User: A phenylalanine sits on a helix at this site on a bacterial ribosomal subunit interface protein. How does an antibody Fv meet it?

Target: MQVQVNIDRSVQGGEKLTEFATSELETSLARFDGWVTRVEVHFTEETAAKGEDLRCAIEARPSGAQPVVVSHHASTAGEACVMAVKKLHKALDTRYSKAHDHKGADSIRHQDAGEPLDDVAEELTGEPLAK

Starting Fv: VH: EVQLVQSGAEVKKPGESLNISCKASGYTFTDYNIAWVRQLPGKGLEWMGIIRLIKSVTRYSPSFQGQVTISADKSISTAYLQWRSLKASDSAVYYCARAGESPFGLDLWGRGTLVTVSS VL: QSVLTQPPSVSGAPGQRVTISCAGSSSNVFDVFGVYWYQQLPGTAPKLLIYGNNKRPSGVPDRFSGSKSGTSASLAITGLQAEDEADYYCQSAGFDPGITQVFGTGTKVTVL

The predicted pose of the binder on its target:
């Protein structure tokens, strides 16, 4: 799969952040290789309270499905990246089962799979990404 | 309860092999990573390496590459640190630690395994 | 391999503020993951105090605070208490080659 990393001018890390994000995505998304052929990553700095000014947004384009977009805010670019990748893996996992399961789609309850998961939660986004 | 339980203290001779263990409980083992940290007597902490349990991918500090083997058995939620041939300079306390929600932050630690290697 | 240098020791009287510096050998050592801090009480395993430069895990008192500026990081302890007498370590992720973690040289805090 091809990973394109775009780092906003205000975000530090340069080639090291690019190398990390690429490696993290290739490792985490390896089972989706062939289905997801392109991933685009954006690092931005937003003026947010609480020192969580770094945002990582990731768009993945699975074949035959709508793009999946996720994002995460954190106090460092590395943390933002890892957490966004975990969100993406979970979202793609749901879509992968639906798209590649010969037993048909399990239900229409996958409707929310195409929406950004990060936009809503405020509650400190306390939802664990560990899956 | 969330914990890492390490195997007991070891007394060994130079040239012997050793396998020490770190068993996780109270959380989903494969959702996190396990790092190993050495502490020589009276010295600071040294990061030895980490195993990423999703793919069982291991990375070592350059100082420890080729010196030890880090592995895991996902079926019993256990990580391992292994030596083929111990040296007296391997006498230390060895900690396993879980990388928590923040990547590379070690938010859960075992109590340590004392390894004594003497002739 | 990156090196994180800390003073060997610092000391303060009860109630005072002490700071512990952590200096990296390159300008980008903290750029991606920031700095982590650990407390090791005598005879015990280390404990995470600070992650992501300045965030405290649940249960860590707010008299512990962290900061980062360029290649340097700092841990501050205000209202110093006898139970703060311990060894303190900073940590970062190094990038050459790949990702490795590096602990600082350690600082003993003594309460006078």
């Amino acid at each position: 799969m091809q990973v394109q990393v775009n780092i906003d001018r205000s975000v530090q890390g340069g080639e090291k952040l690019t190398e990390f994000a690429t490696s993290e995505l290739e490792t985490s998304l390896a089972r989706f290789d062939g289905w997801v052929t392109r991933v685009e990553v954006h690092f931005t700095e937003e003026t947010a309270a609480k020192g969580e000014d770094l945002r990582c947004a990731i768009e993945a384009r699975p074949s035959g499905a709508q793009p999946v977009v996720v994002s995460h805010h954190a106090s460092t670019a590395g943390e933002a990246c890892v957490m966004a990748v975990k969100k993406l893996h979970k979202a793609l996992d749901t879509r992968y089962s639906k798209a590649h399961d010969h037993k048909g789609a399990d239900s229409i309850r996958h409707q929310d799979a195409g929406e950004p998961l990060d936009d809503v939660a405020e509650e400190l986004t306390g939802e664990p990404l560990a899956k | 309860e969330v914990q890492l339980v390490q195997s007991g203290a070891e007394v060994k001779k130079p040239g012997e092999s050793l396998n020490i263990s770190c068993k996780a409980s109270g959380y989903t083992f494969t959702d996190y990573n396990i790092a190993w940290v050495r502490q020589l007597p009276g010295k600071g902490l040294e990061w030895m390496g980490i195993i990423r349990l999703i793919k069982s991918v291991t990375r070592y500090s350059p100082s420890f590459q080729g010196q030890v083997t880090i592995s895991a058995d996902k079926s019993i939620s256990t990580a391992y640190l292994q030596w083929r041939s111990l040296k007296a300079s391997d006498s230390a306390v060895y900690y396993c630690a879980r990388a928590g929600e923040s990547p590379f932050g070690l938010d859960l630690w075992g109590r340590g395994t004392l390894v004594t290697v003497s002739s | 391999q990156s090196v994180l240098t800390q003073p060997p020791s610092v000391s303060g009287a009860p109630g005072q503020r002490v700071t512990i510096s952590c200096a990296g050998s390159s300008s980008n050592v903290f750029d991606v993951f920031g700095v982590y801090w650990y407390q090791q009480l005598p005879g015990t395993a280390p404990k995470l105090l600070i992650y992501g430069n300045n965030k405290r895990p649940s249960g860590v008192p707010d008299r512990f605070s962290g900061s980062k500026s360029g290649t340097s990081a700092s841990l501050a302890i205000t209202g110093l208490q006898a139970e703060d007498e311990a060894d303190y370590y900073c940590q970062s992720a190094g990038f050459d080659p790949g990702i490795t973690q590096v602990f600082g040289t350690g600082t003993k805090v003594t309460v006078l």

Model: Light-chain F33, F95 and I99 gather around that residue, target F20, while heavy-chain R52 forms a salt bridge with target E24. Numbering is sequential along each chain. All structures and outcomes here are model predictions, not experimental results. Each step is compared with the parent, the best design so far.

User: Heavy-chain S102 grazes target E79. Determine whether binding rises after S102D.

Model: No, predicted binding falls, and the Fv cannot be placed reliably. Aspartate may be repelled by E79.

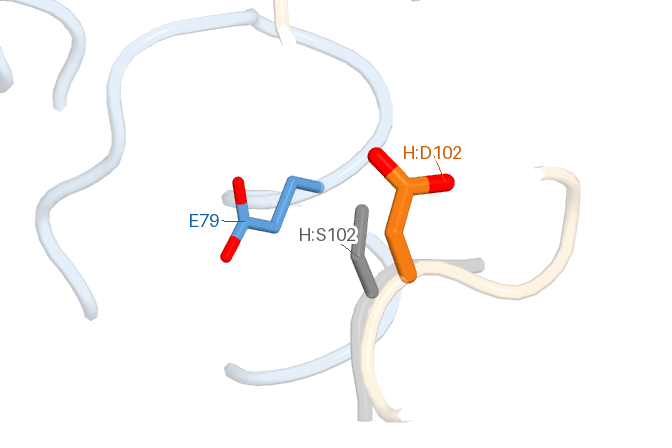
Heavy-chain S102D by target E79, with the old side chain gray, the new one orange and target residues blue. Dashes in these pictures mark polar contacts in a single prediction; the description keeps to bonds found in a majority of the models.

User: Heavy-chain E101 brushes target M83. Would you expect E101M to loosen the hold?

Model: No, the modelled hold is about unchanged. Methionine finds no lasting partner, suggesting this position contributes little directly.

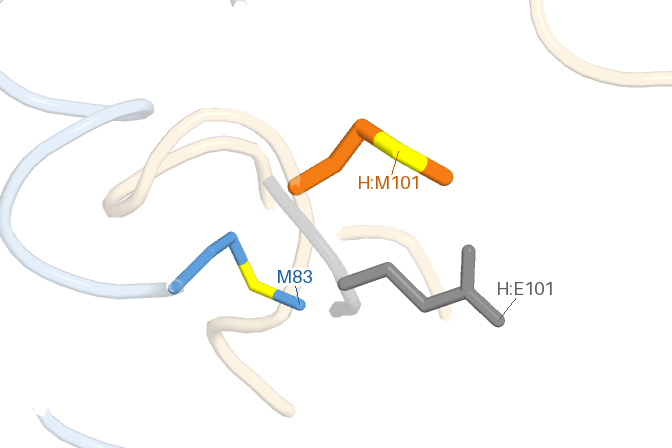
Heavy-chain E101M by target M83.

User: Light-chain D31 rests on target Q12, and light-chain I99 on target F20. Does D31S/I99S leave binding unchanged?

Model: No, predicted binding goes down, with no dependable placement. Smaller serines may cover too little surface, though either replacement could be responsible.

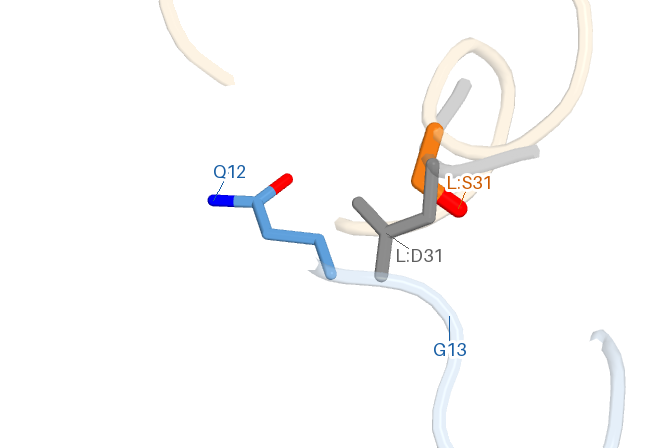
Light-chain D31S by target Q12 and G13.

User: Heavy-chain T28 has no stable target contact. Is T28L a stronger binder than the parent?

Model: No, it is computed to be roughly equivalent. Leucine also appears out of reach.

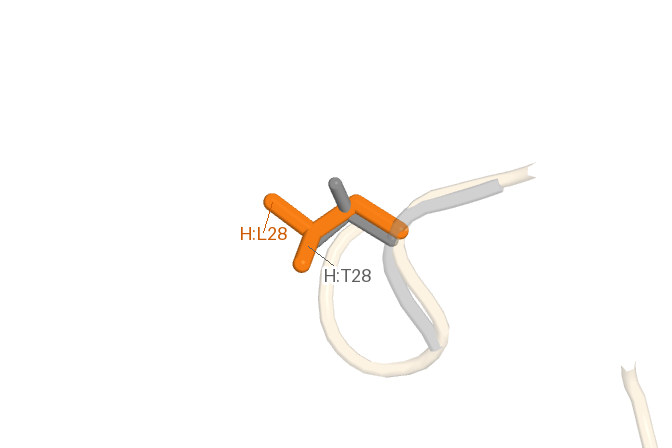
Heavy-chain T28L, with the old binder overlaid on the new pose.

User: Heavy-chain K55 skims target T27 and A30. Is K55I worth synthesizing for tighter binding?

Model: Likely yes, as predicted binding improves, making this the parent. The Fv repositions and isoleucine settles against target S28 and H89. Heavy-chain I54 reaches target K86, and heavy-chain V57 and R59 engage target T27. A compact, branched side chain probably fits these helices better than a long, charged one.

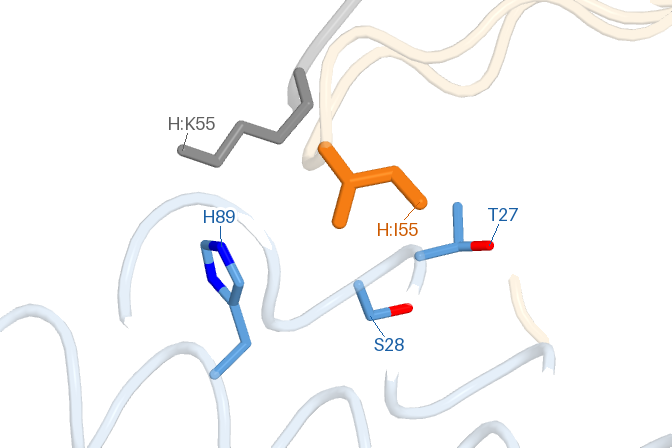
Heavy-chain K55I by target T27, S28 and H89, with the old binder overlaid on the new pose.

User: Heavy-chain I55 now lies on target S28 and H89, and light-chain G52 just reaches target S75. What happens to affinity with heavy-chain I55T plus light-chain G52D?

Model: Predicted affinity holds about steady, so the parent stays. Threonine, also branched, keeps both contacts. Aspartate lands near the like-charged target E79, while light-chain Y36 gains a hydrogen bond to that glutamate. Gains and losses may cancel.

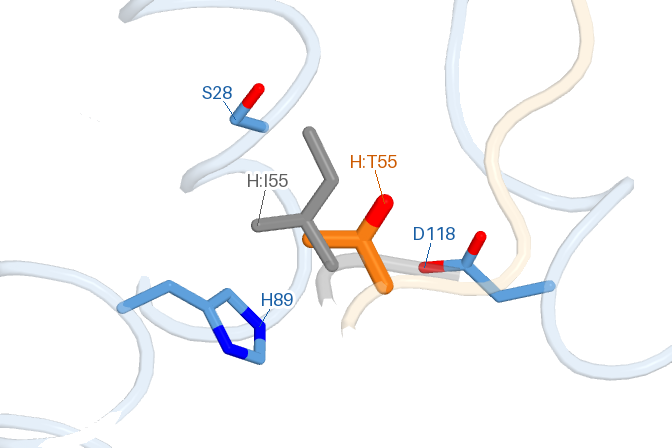
Heavy-chain I55T by target S28, H89 and D118, with the old binder overlaid on the new pose.

User: Heavy-chain R52 has its salt bridge to target E24. Determine whether binding rises after R52Y.

Model: Yes, it rises in the model, and Y52 is kept. The ring lies against E24, and the repositioned Fv hydrogen-bonds to target E79 through heavy-chain S102 and light-chain Y36. Better overall seating seems to outweigh the lost charge pair.

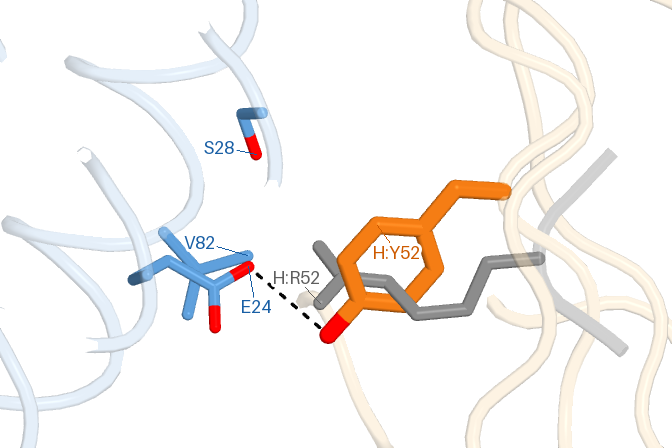
Heavy-chain R52Y by target E24, S28 and V82.

User: Light-chain F95 leans on target K16, and light-chain I99 on target F20. Would you expect F95Y/I99V to loosen the hold?

Model: Yes, the predicted hold loosens. Tyrosine still meets K16, but valine loses F20, and heavy-chain R59 loses its hydrogen bond to target T27. Valine may be too short, though its effect is not isolated.

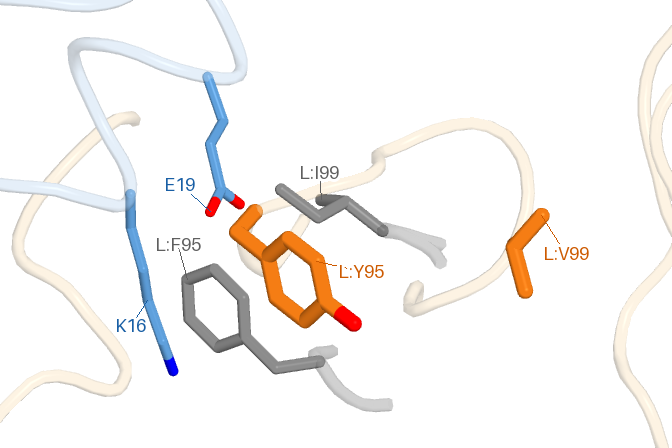
Light-chain F95Y/I99V by target K16 and E19, with the old binder overlaid on the new pose.

User: Heavy-chain R59 forms a salt bridge with target E24 and hydrogen bonds with target T27 and the S23 backbone. Light-chain F33 contacts target F20 and G78. Does heavy-chain R59Y plus light-chain F33M leave binding unchanged?

Model: No, computed binding goes up, and both carry forward. Tyrosine only grazes T27, methionine keeps F20, and heavy-chain F104 gains target G78 and E79. Flexible methionine may let neighboring loops settle, but neither replacement can be credited alone.

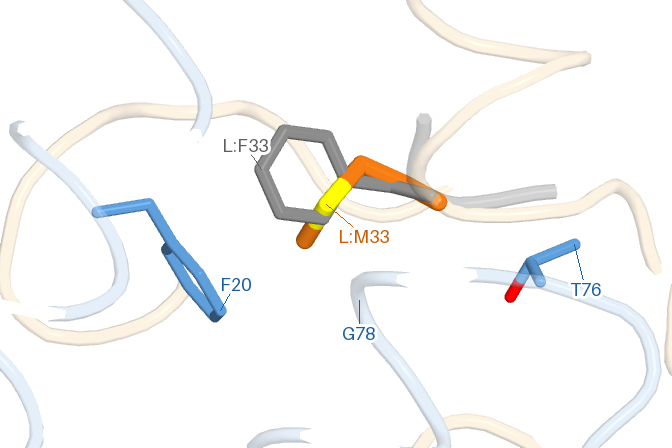
Light-chain F33M by target F20, T76 and G78.

User: Heavy-chain E101 has no lasting contact. Light-chain V32 touches target Q12 and L17, and its backbone hydrogen-bonds to target T76, A77 and G78. Is heavy-chain E101P plus light-chain V32I stronger than the parent?

Model: No, it is predicted to be far weaker. Proline just brushes target M83. Isoleucine contacts target G13, K16 and L17 but retains only the G78 hydrogen bond, and heavy-chain F104 loses G78 and E79. Extra bulk may displace the light-chain backbone, or proline may distort its own loop.

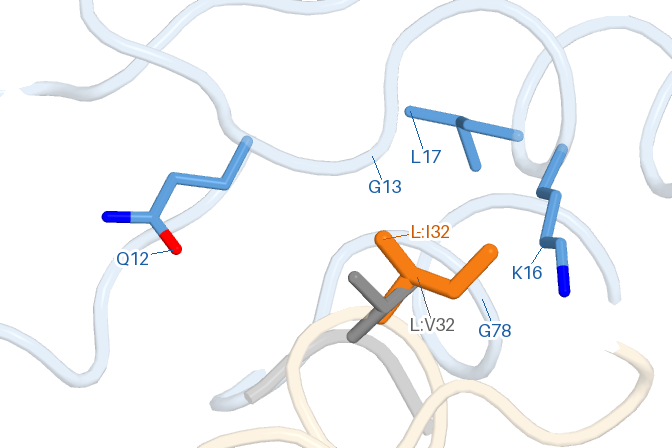
Light-chain V32I by target Q12, G13, K16, L17 and G78.

User: Light-chain F30 lightly touches target T76. Is F30M worth synthesizing?

Model: No, the model suggests it binds worse. Methionine makes no stable contact, light-chain V32 leaves target Q12, and heavy-chain D31 loses a salt bridge to target K90. The ring may support its loop's shape.

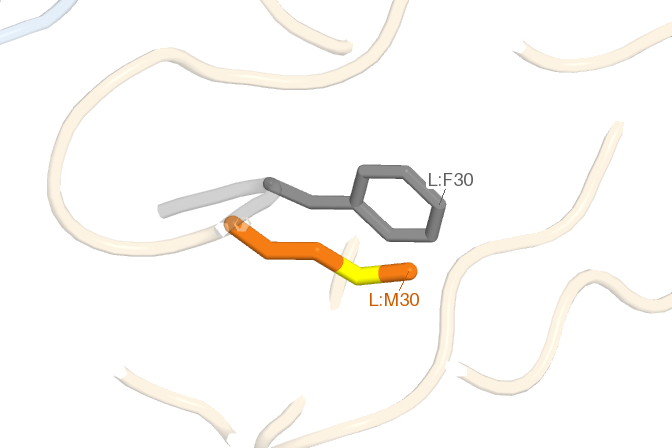
Close-up of light-chain F30M.

User: Heavy-chain I54 sits against target H89 and K90. What happens to affinity with I54D?

Model: Predicted affinity rises, giving a new parent. Aspartate forms salt bridges with target K86 and K90, although heavy-chain D31 gives up its bonds to them. Heavy-chain N33 gains a hydrogen bond to K86, and heavy-chain Y52 one to target E24. A negative charge probably suits these lysines, a helical turn apart.

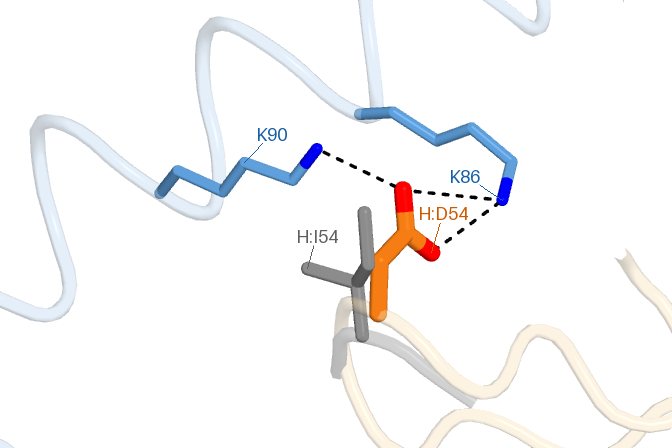
Heavy-chain I54D by target K86 and K90, with the old binder overlaid on the new pose.

User: Heavy-chain P103 nestles against target E79 and V82. Determine whether binding rises after P103F.

Model: No, it falls in the prediction. Phenylalanine keeps E79 but loses V82, and heavy-chain S102 loses its hydrogen bond to E79. Small, rigid proline probably fits the space better.

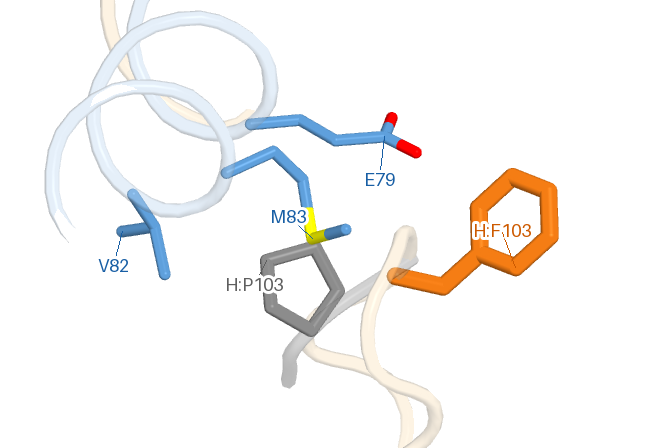
Heavy-chain P103F by target E79, V82 and M83.

User: Heavy-chain V57 rests on target T27 and S28. Would you expect V57Q to loosen the hold?

Model: Yes, the modelled hold loosens greatly. Glutamine only skims target S28 and H89. As the Fv moves, heavy-chain Y52 loses its hydrogen bond to target E24, and heavy-chain D54 its salt bridge to target K90. The longer, polar side chain may unseat the loop.

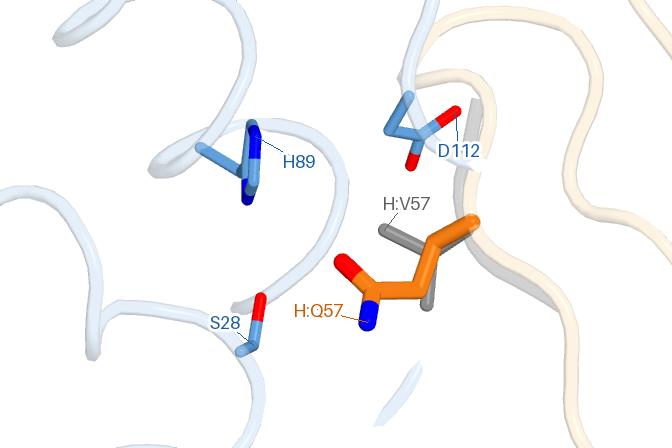
Heavy-chain V57Q by target S28, H89 and D112, with the old binder overlaid on the new pose.

User: Heavy-chain T58 has no persistent target contact. Does T58R leave binding unchanged?

Model: Yes, predicted binding is about the same, so the parent stays. Arginine merely grazes target T27, apparently adding little.

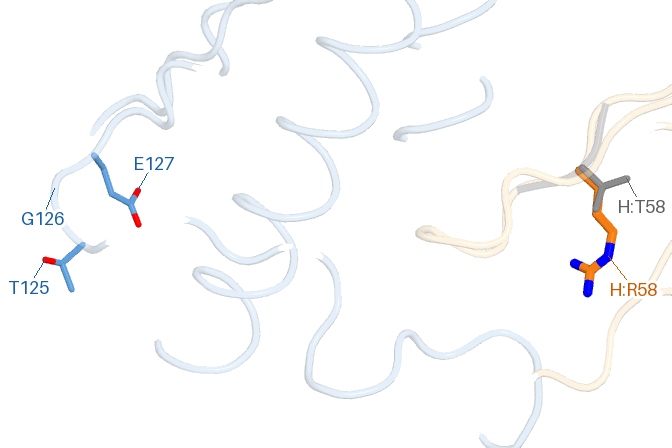
Heavy-chain T58R by target T125, G126 and E127.

User: Which design comes out best?

Model: The one with heavy-chain R52Y/I54D/K55I/R59Y and light-chain F33M. It is predicted to bind far better than the starting Fv, with a confidently modelled interface.

Final Fv: VH: EVQLVQSGAEVKKPGESLNISCKASGYTFTDYNIAWVRQLPGKGLEWMGIIYLDISVTYYSPSFQGQVTISADKSISTAYLQWRSLKASDSAVYYCARAGESPFGLDLWGRGTLVTVSS VL: QSVLTQPPSVSGAPGQRVTISCAGSSSNVFDVMGVYWYQQLPGTAPKLLIYGNNKRPSGVPDRFSGSKSGTSASLAITGLQAEDEADYYCQSAGFDPGITQVFGTGTKVTVL

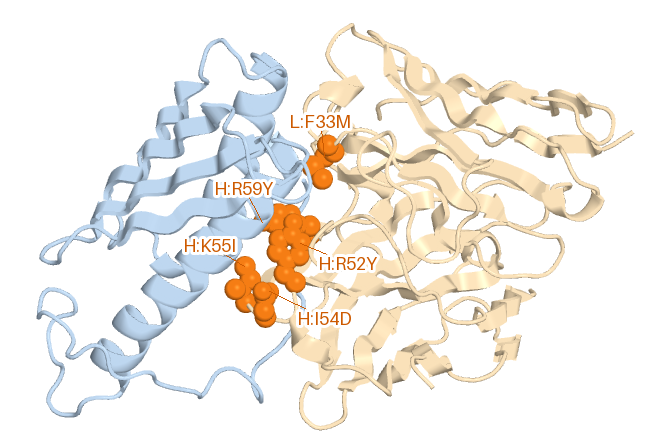
The final complex, with the target pale blue, the binder pale orange and side chains that differ from the start as orange spheres.

User: What does this target want from a binder?

Model: On the heavy chain, the predictions favor aspartate at 54 for target K86 and K90, compact branched residues at 55 and 57 for target H89, T27 and S28, and tyrosine at 52 by target E24. Tyrosine at 59 also bonds to E24 in the final model, though it is never tried alone. Heavy-chain S102 and P103 suit target E79 and V82.

On the light chain, they favor nonpolar V32, M33 and I99 around target F20, with V32's backbone bonded to target G78, plus F95 against target K16 and the F30 ring retained.

They argue against negative charge at heavy-chain 102, bulk at heavy-chain 103 and a long polar residue at heavy-chain 57. Paired replacements also suggest caution about shortening light-chain I99, enlarging light-chain V32 or putting proline at heavy-chain 101.